The surface this binder covers is a patchwork of loops, helix and strand on archaeal eL30, a protein of the large ribosomal subunit. The binder is a 64-residue miniprotein with three helices.

Target sequence: MVKTRSRKKGKRGGPEKSTLSTIPREIRRAVDTGKVVFGSRQGIDFAEKEGKAKLLVVSSNCPKDLKETVENNCKKSQTAFFEFTGTSVELGSLCGKPFLVAVLSVLDEGNSDILKVIGKK

Starting binder: DIEDRIARAFIRYMRERHGTDDPETIRRYMLRYIYDNGDGFNEDDRRLYARVIRRVVRLLRRRR

In silico complex, binder last:
């Protein structure tokens, strides 16, 4: 026991906001316990229609035109919009799916707090 | 290495969800997925997915 293991505290950022790490967890929980639809066509449609989806999520590397269309539709329909920091591969993996996910639509958040953590200011 | 990881995850998914490890059945499933969703992927991701399809078929046939 000659050496200390103080590096388990890691980067020393005591006040770092772990809320950024909670968004991926709440996305997965919405997939597992709520109602989530995968697909860019369906996402554009849900984003366009007021009251259909509660949240649209896009991957960081989906085409810019698609990202802008979904975001603009969400603004018009007053639907929440979030750009996931990872790629379509990573978003698919986060959701527990083997396929790539560029766009997903949360119709029901289930037991997740995703709408709360996204909307938090 | 990323292709192999995704391909193996797909094989497990098809076994668990659909009860199949038939290469042609899995290939058709994967092609239908990209038909329905491919507009949402950039060119690099579409190419990656195509490579994953070939890896899935190769893995299933090699193990036979």
């Amino acid at each position: 026991m000659v050496k200390t293991r103080s590096r388990k505290k890691g980067k020393r950022g005591g006040p770092e906001k772990s809320t950024l790490s909670t968004i991926p967890r709440e996305i997965r929980r919405a997939v597992d316990t709520g109602k989530v639809v995968f697909g860019s066509r369906q996402g554009i449609d849900f984003a366009e229609k007021e009251g259909k989806a509660k949240l649209l999520v896009v991957s960081s590397n989906c085409p810019k035109d698609l990202k802008e269309t979904v975001e603009n539709n969400c603004k018009k329909s007053q639907t929440a919009f979030f750009e996931f920091t990872g790629t379509s591969v990573e978003l698919g993996s986060l959701c527990g799916k083997p396929f790539l996910v560029a766009v997903l639509s949360v119709l029901d958040e289930g037991n997740s707090d995703i709408l709360k953590v996204i909307g938090k200011k | 290495d990323i292709e192999d990881r995704i391909a193996r995850a797909f094989i497990r998914y098809m076994r668990e969800r659909h009860g199949t490890d038939d290469p042609e059945t899995i290939r058709r499933y994967m092609l239908r997925y990209i038909y329905d969703n491919g507009d949402g992927f950039n060119e690099d991701d579409r190419r990656l997915y195509a490579r994953v399809i070939r890896r899935v078929v190769r893995l299933l046939r090699r193990r036979r």

At the outset, the binder lies across the target's loop from Lys97 to Ala102 and also reaches its Asn61 and Ser88. All structures and outcomes here are computed, with each effect judged by comparing modelled interfaces and nothing measured. Each variant is built on the reference, the best design so far, and ranked against it.

## Variant 1: Y29W/I34F

The binder's Tyr29 and Ile34, both in helix 2, make no steady contact with the target. What happens when both become larger aromatics?

Prediction: The variant ranks better and becomes the reference. Trp29 packs on the target's Phe99, while Phe34 makes no lasting contact. The binder's Tyr35 backbone gains a hydrogen bond to target Arg41, and binder Phe41 leaves target Ser88 and Val101. The new aromatic packing may explain the gain, but neither mutation is tested alone.

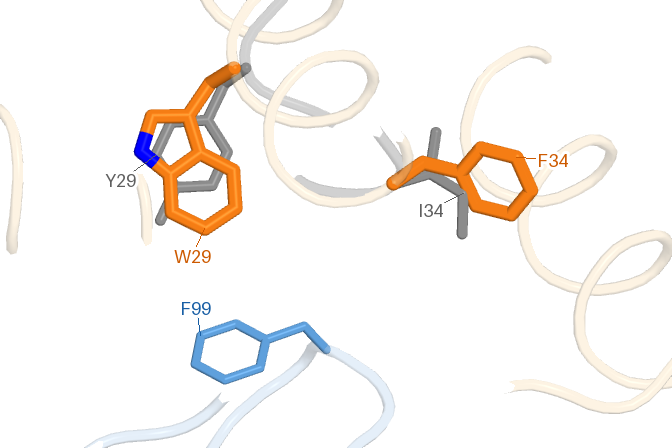
Y29W/I34F with target Phe99, showing old side chains in gray, new ones in orange and target residues in blue. Here and below, any dashes link polar atoms that lie close in one sampled model; the text goes by what most predictions agree on, which may be fewer bonds.

## Variant 2: F41W

In a binder loop, Phe41 packs against the target's Leu100 and Ala102. How does tryptophan fare here?

Prediction: It ranks better, and F41W is carried forward. Trp41 keeps only the packing on Leu100. Its broader ring may cover that leucine more effectively, though the contacts alone do not explain the gain.

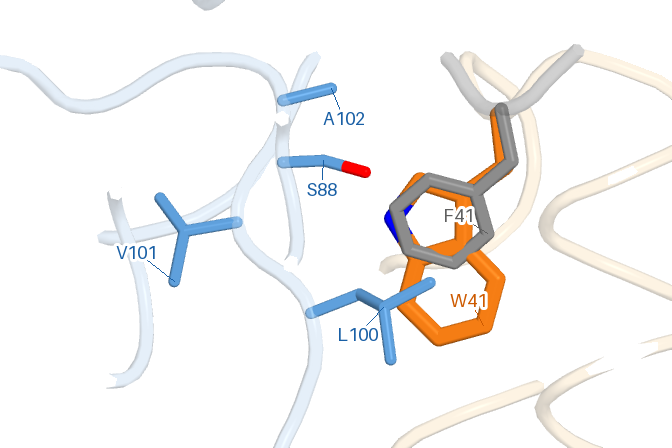
F41W with target Ser88, Leu100, Val101 and Ala102.

## Variant 3: D45M

Asp45, in the binder's helix 3, hydrogen-bonds to target Asn61 and packs on Leu100. What does a hydrophobic methionine do in its place?

Prediction: The design ranks far worse. Met45 still packs on Leu100 but loses the bond to Asn61. A short side chain ending in a carboxylate probably suits this partly polar spot better than a long, greasy one.

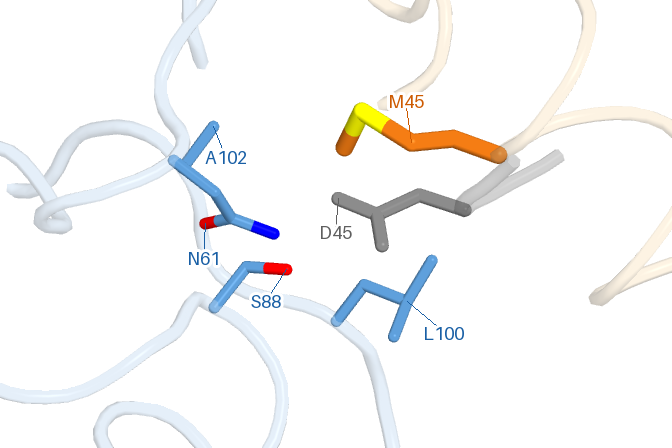
D45M with target Asn61, Ser88, Leu100 and Ala102.

## Variant 4: E3A/Y33M

The binder's Glu3, in helix 1, has no regular target partner. Tyr33, in helix 2, packs on target Phe99 and hydrogen-bonds to the Leu100 backbone. How do alanine and methionine compare?

Prediction: Together they rank worse. Ala3 stays clear of the target. Met33 keeps the Phe99 packing but not the hydrogen bond, and binder Trp41 bonds to the Leu100 backbone instead. Losing tyrosine's ring and hydroxyl is the likelier cause, although the two effects cannot be separated.

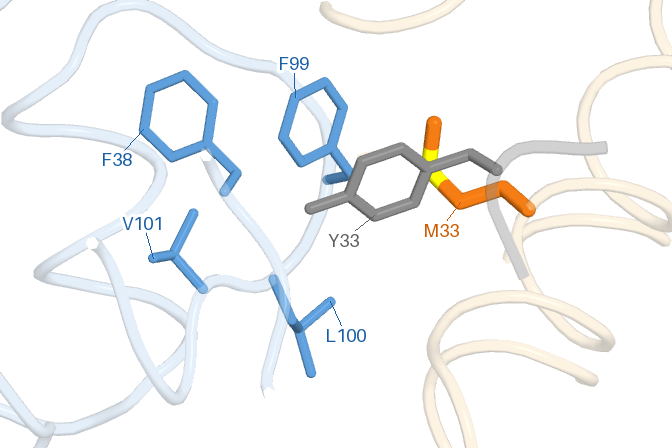
Y33M with target Phe38, Phe99, Leu100 and Val101.

## Variant 5: D45T

Threonine is small and polar. Can it stand in for binder Asp45 against the target's Asn61 and Leu100?

Prediction: This variant ranks far worse, even though Thr45 retains both the hydrogen bond and the packing. The contacts leave the drop unexplained. Since methionine also falls short, aspartate's charge or precise shape may be what matters.

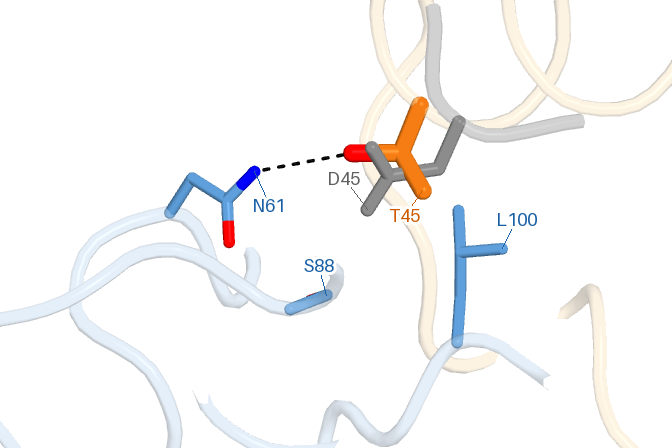
D45T with target Asn61, Ser88 and Leu100.

## Variant 6: F10E

From helix 1, the binder's Phe10 rests on target Pro98 and Phe99. What follows when it becomes glutamate?

Prediction: A far worse ranking. Glu10 packs on Pro98 but loses Phe99. Nonpolar rings offer a charged group little in exchange for the water it sheds, so this spot probably calls for a hydrophobic side chain.

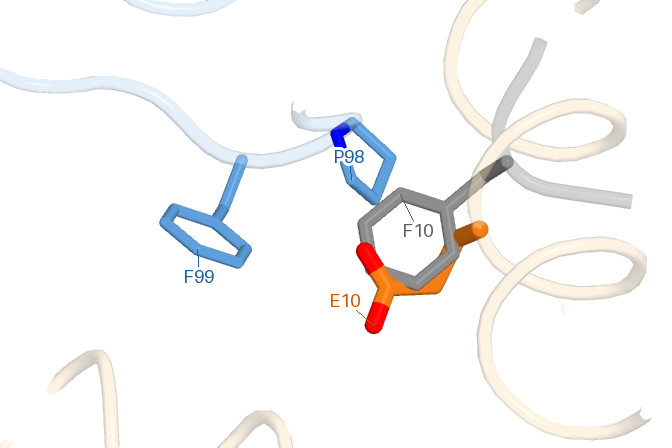
F10E with target Pro98 and Phe99.

## Variant 7: G40T

The binder's loop residue Gly40 hydrogen-bonds through its backbone to the target's Ser40. What does adding a threonine side chain do?

Prediction: The variant ranks worse despite added contacts. Thr40 bonds to and packs on Ser40, and the binder's Asp36 backbone bonds to target Arg41. Glycine may allow a loop shape that branched threonine strains, a cost these contacts would not reveal.

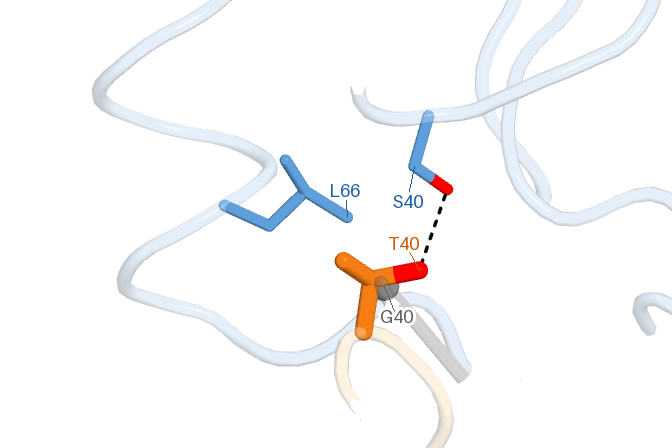
G40T with target Ser40 and Leu66.

## Variant 8: N37H

Asn37, in the binder's helix 2, only grazes target Phe38, Gly39 and Ser40. How does histidine compare?

Prediction: Histidine ranks better, and N37H joins the reference. His37 packs on Phe38 and hydrogen-bonds to both its backbone and target Gln42. The binder's Asp36 backbone also bonds to Gln42. A compact ring with polar nitrogens seems well matched to a site that mixes an aromatic surface with hydrogen-bonding partners.

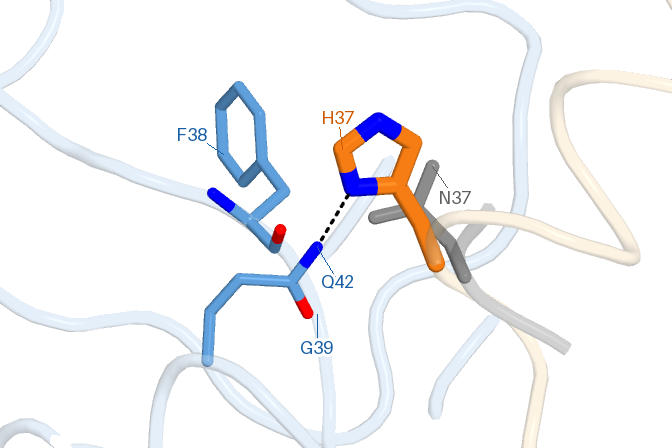
N37H with target Phe38, Gly39 and Gln42.

## Variant 9: Y49F

The binder's Tyr49, in helix 3, just brushes target Leu100. What is the effect of removing its hydroxyl?

Prediction: The design ranks far worse. Phe49 lightly touches Phe99 and Leu100, but the larger changes are elsewhere. Binder Trp41 replaces Tyr33 in bonding to the Leu100 backbone, and binder Asp36 and His37 lose their bonds to target Gln42. The hydroxyl may help hold the binder's interface residues in position.

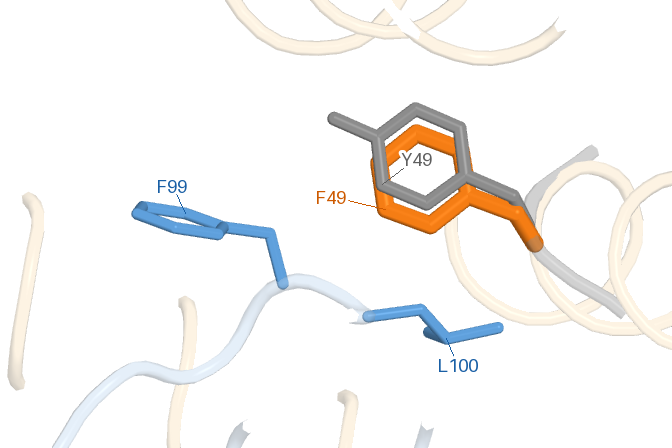
Y49F with target Phe99 and Leu100.

## Variant 10: H37Q

Binder His37 packs on target Phe38 and bonds to its backbone and to Gln42. Can glutamine, another hydrogen-bonding residue, do the same job?

Prediction: Glutamine ranks worse. Gln37 merely skims Phe38, Gly39, Ser40 and Gln42. Binder Tyr33 and Asp36 lose their hydrogen bonds to the target, and binder Asn42 loses its packing on target Pro63. A flexible amide apparently cannot match histidine's rigid ring.

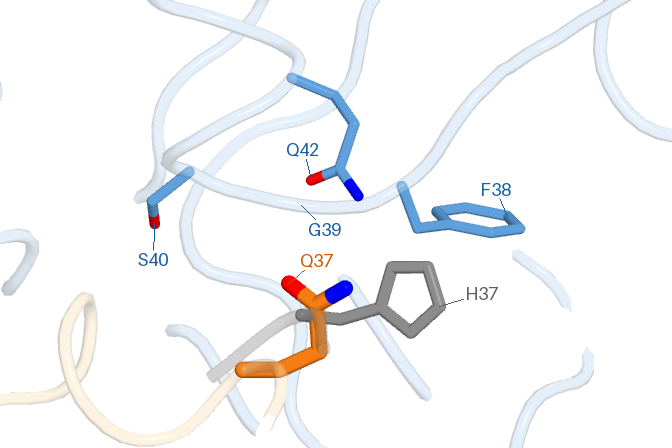
H37Q with target Phe38, Gly39, Ser40 and Gln42.

## Variant 11: I6L

Ile6, in the binder's helix 1, packs against target Val89. Does switching to its isomer leucine matter?

Prediction: The ranking is about the same, and the reference keeps isoleucine. Leu6 also packs on Val89, suggesting that either branching pattern suits this hydrophobic contact.

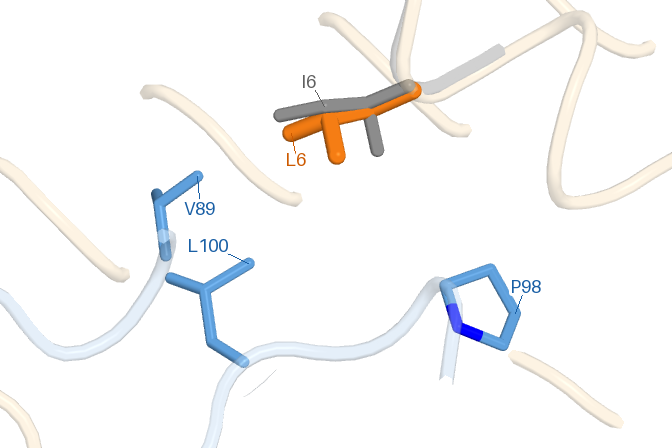
I6L with target Val89, Pro98 and Leu100.

## Variant 12: W41F/Y49W

The binder's Trp41 packs on target Leu100, which its Tyr49 touches only lightly. What if position 41 returns to phenylalanine while position 49 takes tryptophan?

Prediction: The pair ranks far worse. Phe41 packs on Leu100 and Ala102, and Trp49 on Phe99 and Leu100. However, binder Ile2 leaves target Val89, Trp29 leaves Phe99, and Asp36 loses its bond to Gln42. Both mutations may contribute: phenylalanine has already ranked below tryptophan at 41, and Trp49 is bulky and lacks tyrosine's hydroxyl.

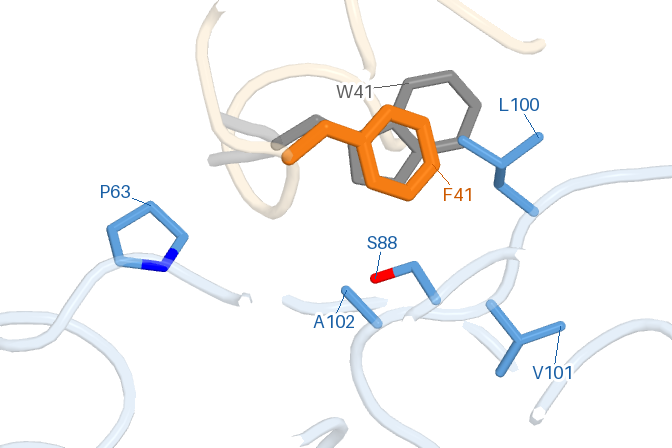
W41F with target Pro63, Ser88, Leu100, Val101 and Ala102.

## Variant 13: A9Q

In helix 1, binder Ala9 makes only glancing contact with target Pro98. What does the longer glutamine do?

Prediction: It ranks level with the reference and is not kept. Gln9 touches Pro98 just as lightly, so its extra length probably points toward solvent.

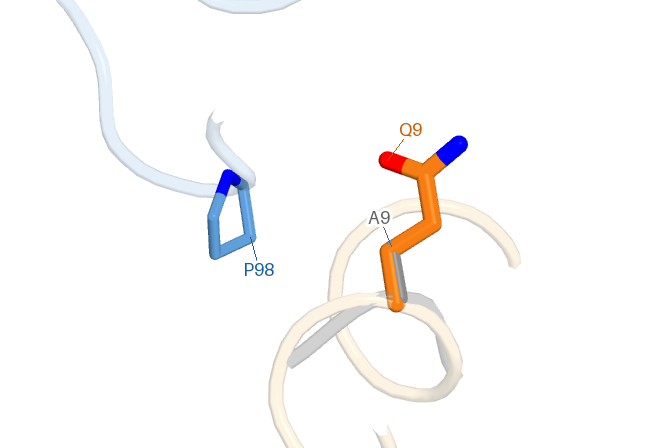
A9Q with target Pro98.

## Variant 14: Y33N

Binder Tyr33 lies against target Phe99 and bonds to the Leu100 backbone. How does the smaller, polar asparagine fare?

Prediction: The variant ranks worse. Asn33 packs on Phe99, but binder Trp41 takes over the bond to Leu100, and binder Asp36 and His37 lose their hydrogen bonds to the target. Together with the methionine result, this suggests the position benefits from a large ring with a polar tip.

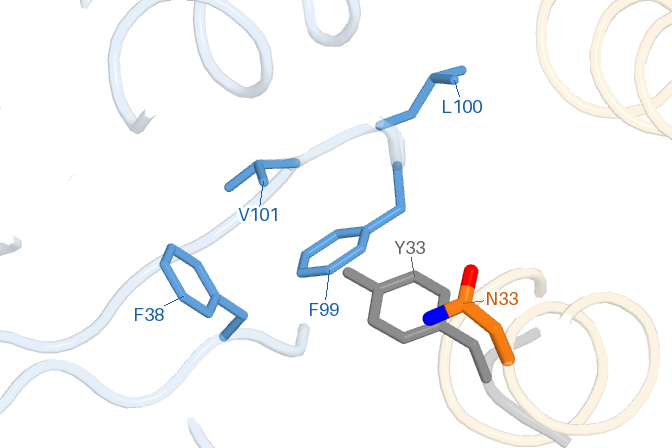
Y33N with target Phe38, Phe99, Leu100 and Val101.

## Variant 15: Y13A

The binder's Tyr13, in helix 1, packs on target Pro98. What happens when it is trimmed to alanine?

Prediction: Alanine ranks far worse. Ala13 scarcely reaches Pro98, and binder Tyr33 loses its bond to the Leu100 backbone. Aromatic rings stack well on proline, and removing that cover is the probable cause.

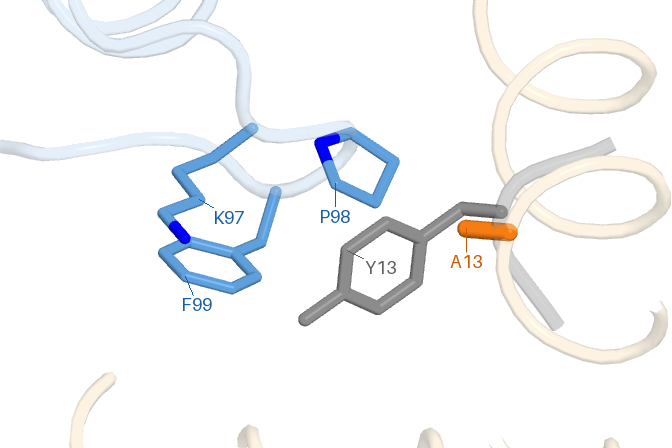
Y13A with target Lys97, Pro98 and Phe99.

## Variant 16: I6L/R58E

Binder Ile6 packs on target Val89, while Arg58 in helix 3 has no steady target contact. What comes of pairing leucine at 6 with a charge reversal at 58?

Prediction: The ranking hardly moves, and neither mutation is kept. Leu6 again packs on Val89, and Glu58 stays away from the target. Since I6L alone is neutral, the charge at 58 appears to matter little.

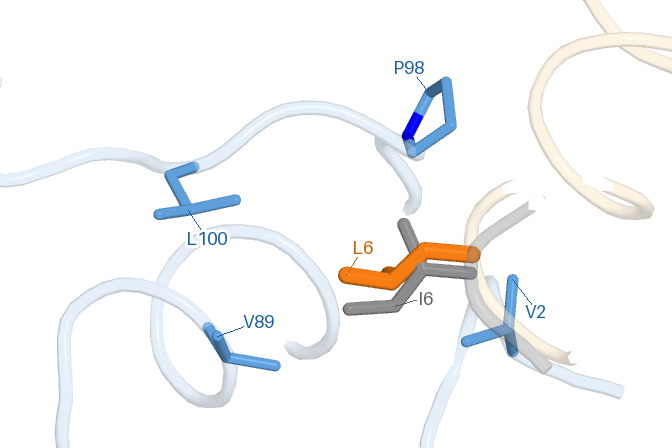
I6L with target Val2, Val89, Pro98 and Leu100.

## Variant 17: D39N

The binder's loop residue Asp39 bonds through its backbone to target Ser40. What if asparagine removes its charge?

Prediction: The two designs rank about equally, so Asp39 stays. Asn39 only grazes target Ser40 and Arg41, and binder Tyr33 loses its bond to Leu100. Neither the charge nor these particular hydrogen bonds seem essential in this setting.

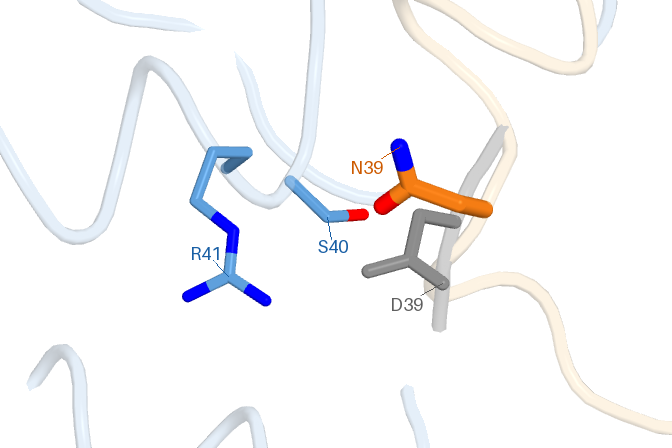
D39N with target Ser40 and Arg41.

## Variant 18: F10Y/H37Y

Binder Phe10 packs on target Pro98 and Phe99, while His37 engages target Phe38 and Gln42. How does tyrosine do at both positions?

Prediction: The combination ranks far worse. Tyr10 keeps only Pro98, and Tyr37 packs on Phe38, Gly39 and Phe99 without histidine's hydrogen bonds. Binder Ile2 and Trp29 lose their packing, while Trp41 gains a bond to the Leu100 backbone. Binder Arg17 also moves away from the like-charged target Lys97. The larger rings may shift the binder, but the cost cannot be assigned to either.

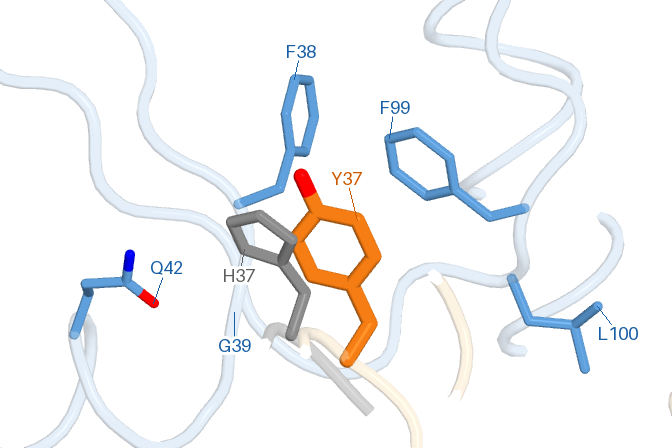
H37Y with target Phe38, Gly39, Gln42, Phe99 and Leu100.

## Variant 19: N42F

The binder's loop residue Asn42 bonds to the backbone of target Asn61 and packs on Pro63. What does phenylalanine do here?

Prediction: It ranks far worse, and the modelled complex is too uncertain for its contacts to be read. Phenylalanine's side chain cannot form that hydrogen bond and may be too bulky, but this remains conjecture.

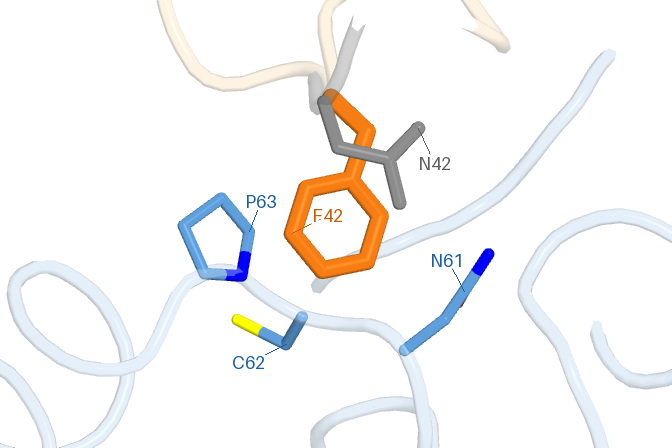
N42F with target Asn61, Cys62 and Pro63.

## What this target wants

The best design is variant 8, which carries Y29W/I34F/N37H/F41W. It ranks far better than the start and has a confidently predicted interface, though whether it really binds is unknown.

Final binder: DIEDRIARAFIRYMRERHGTDDPETIRRWMLRYFYDHGDGWNEDDRRLYARVIRRVVRLLRRRR

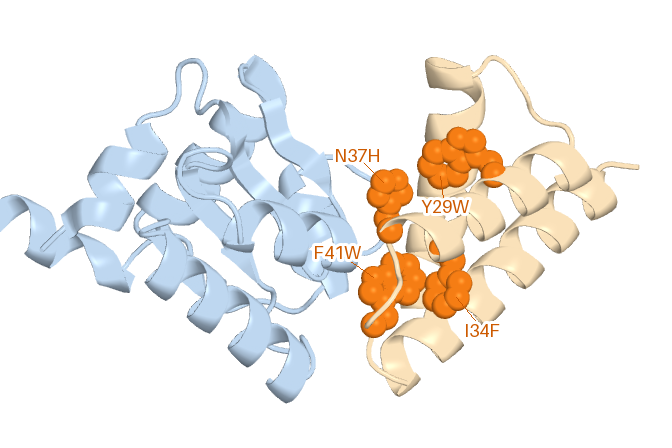
The final complex, with the target in pale blue, the binder in pale orange and the side chains that differ from the start as orange spheres.

The predictions favor aromatic cover for the target's Pro98, Phe99 and Leu100. Binder Phe10 and Tyr13 lie on the proline, Phe10 and Tyr33 on the phenylalanine, and Trp41 on the leucine. Trp29 adds packing on Phe99, though its benefit is seen only alongside Phe34. At binder position 6, isoleucine or leucine serves against target Val89.

Around this patch, the predictions favor specific polar side chains on the binder: His37 for target Phe38 and Gln42, Asn42 for the Asn61 backbone and Pro63, and Asp45 for Asn61 and Ser88. They also favor keeping the binder's Gly40 and Tyr49, while positions 9, 39 and 58 tolerate the changes tried.

The changes to avoid are a negative charge at binder position 10, smaller side chains at 13 or 33, a bulky ring at 42, and replacing Asp45 or Tyr49. Extra contacts are not enough to lift a design, as the Thr40 and Trp49 variants show.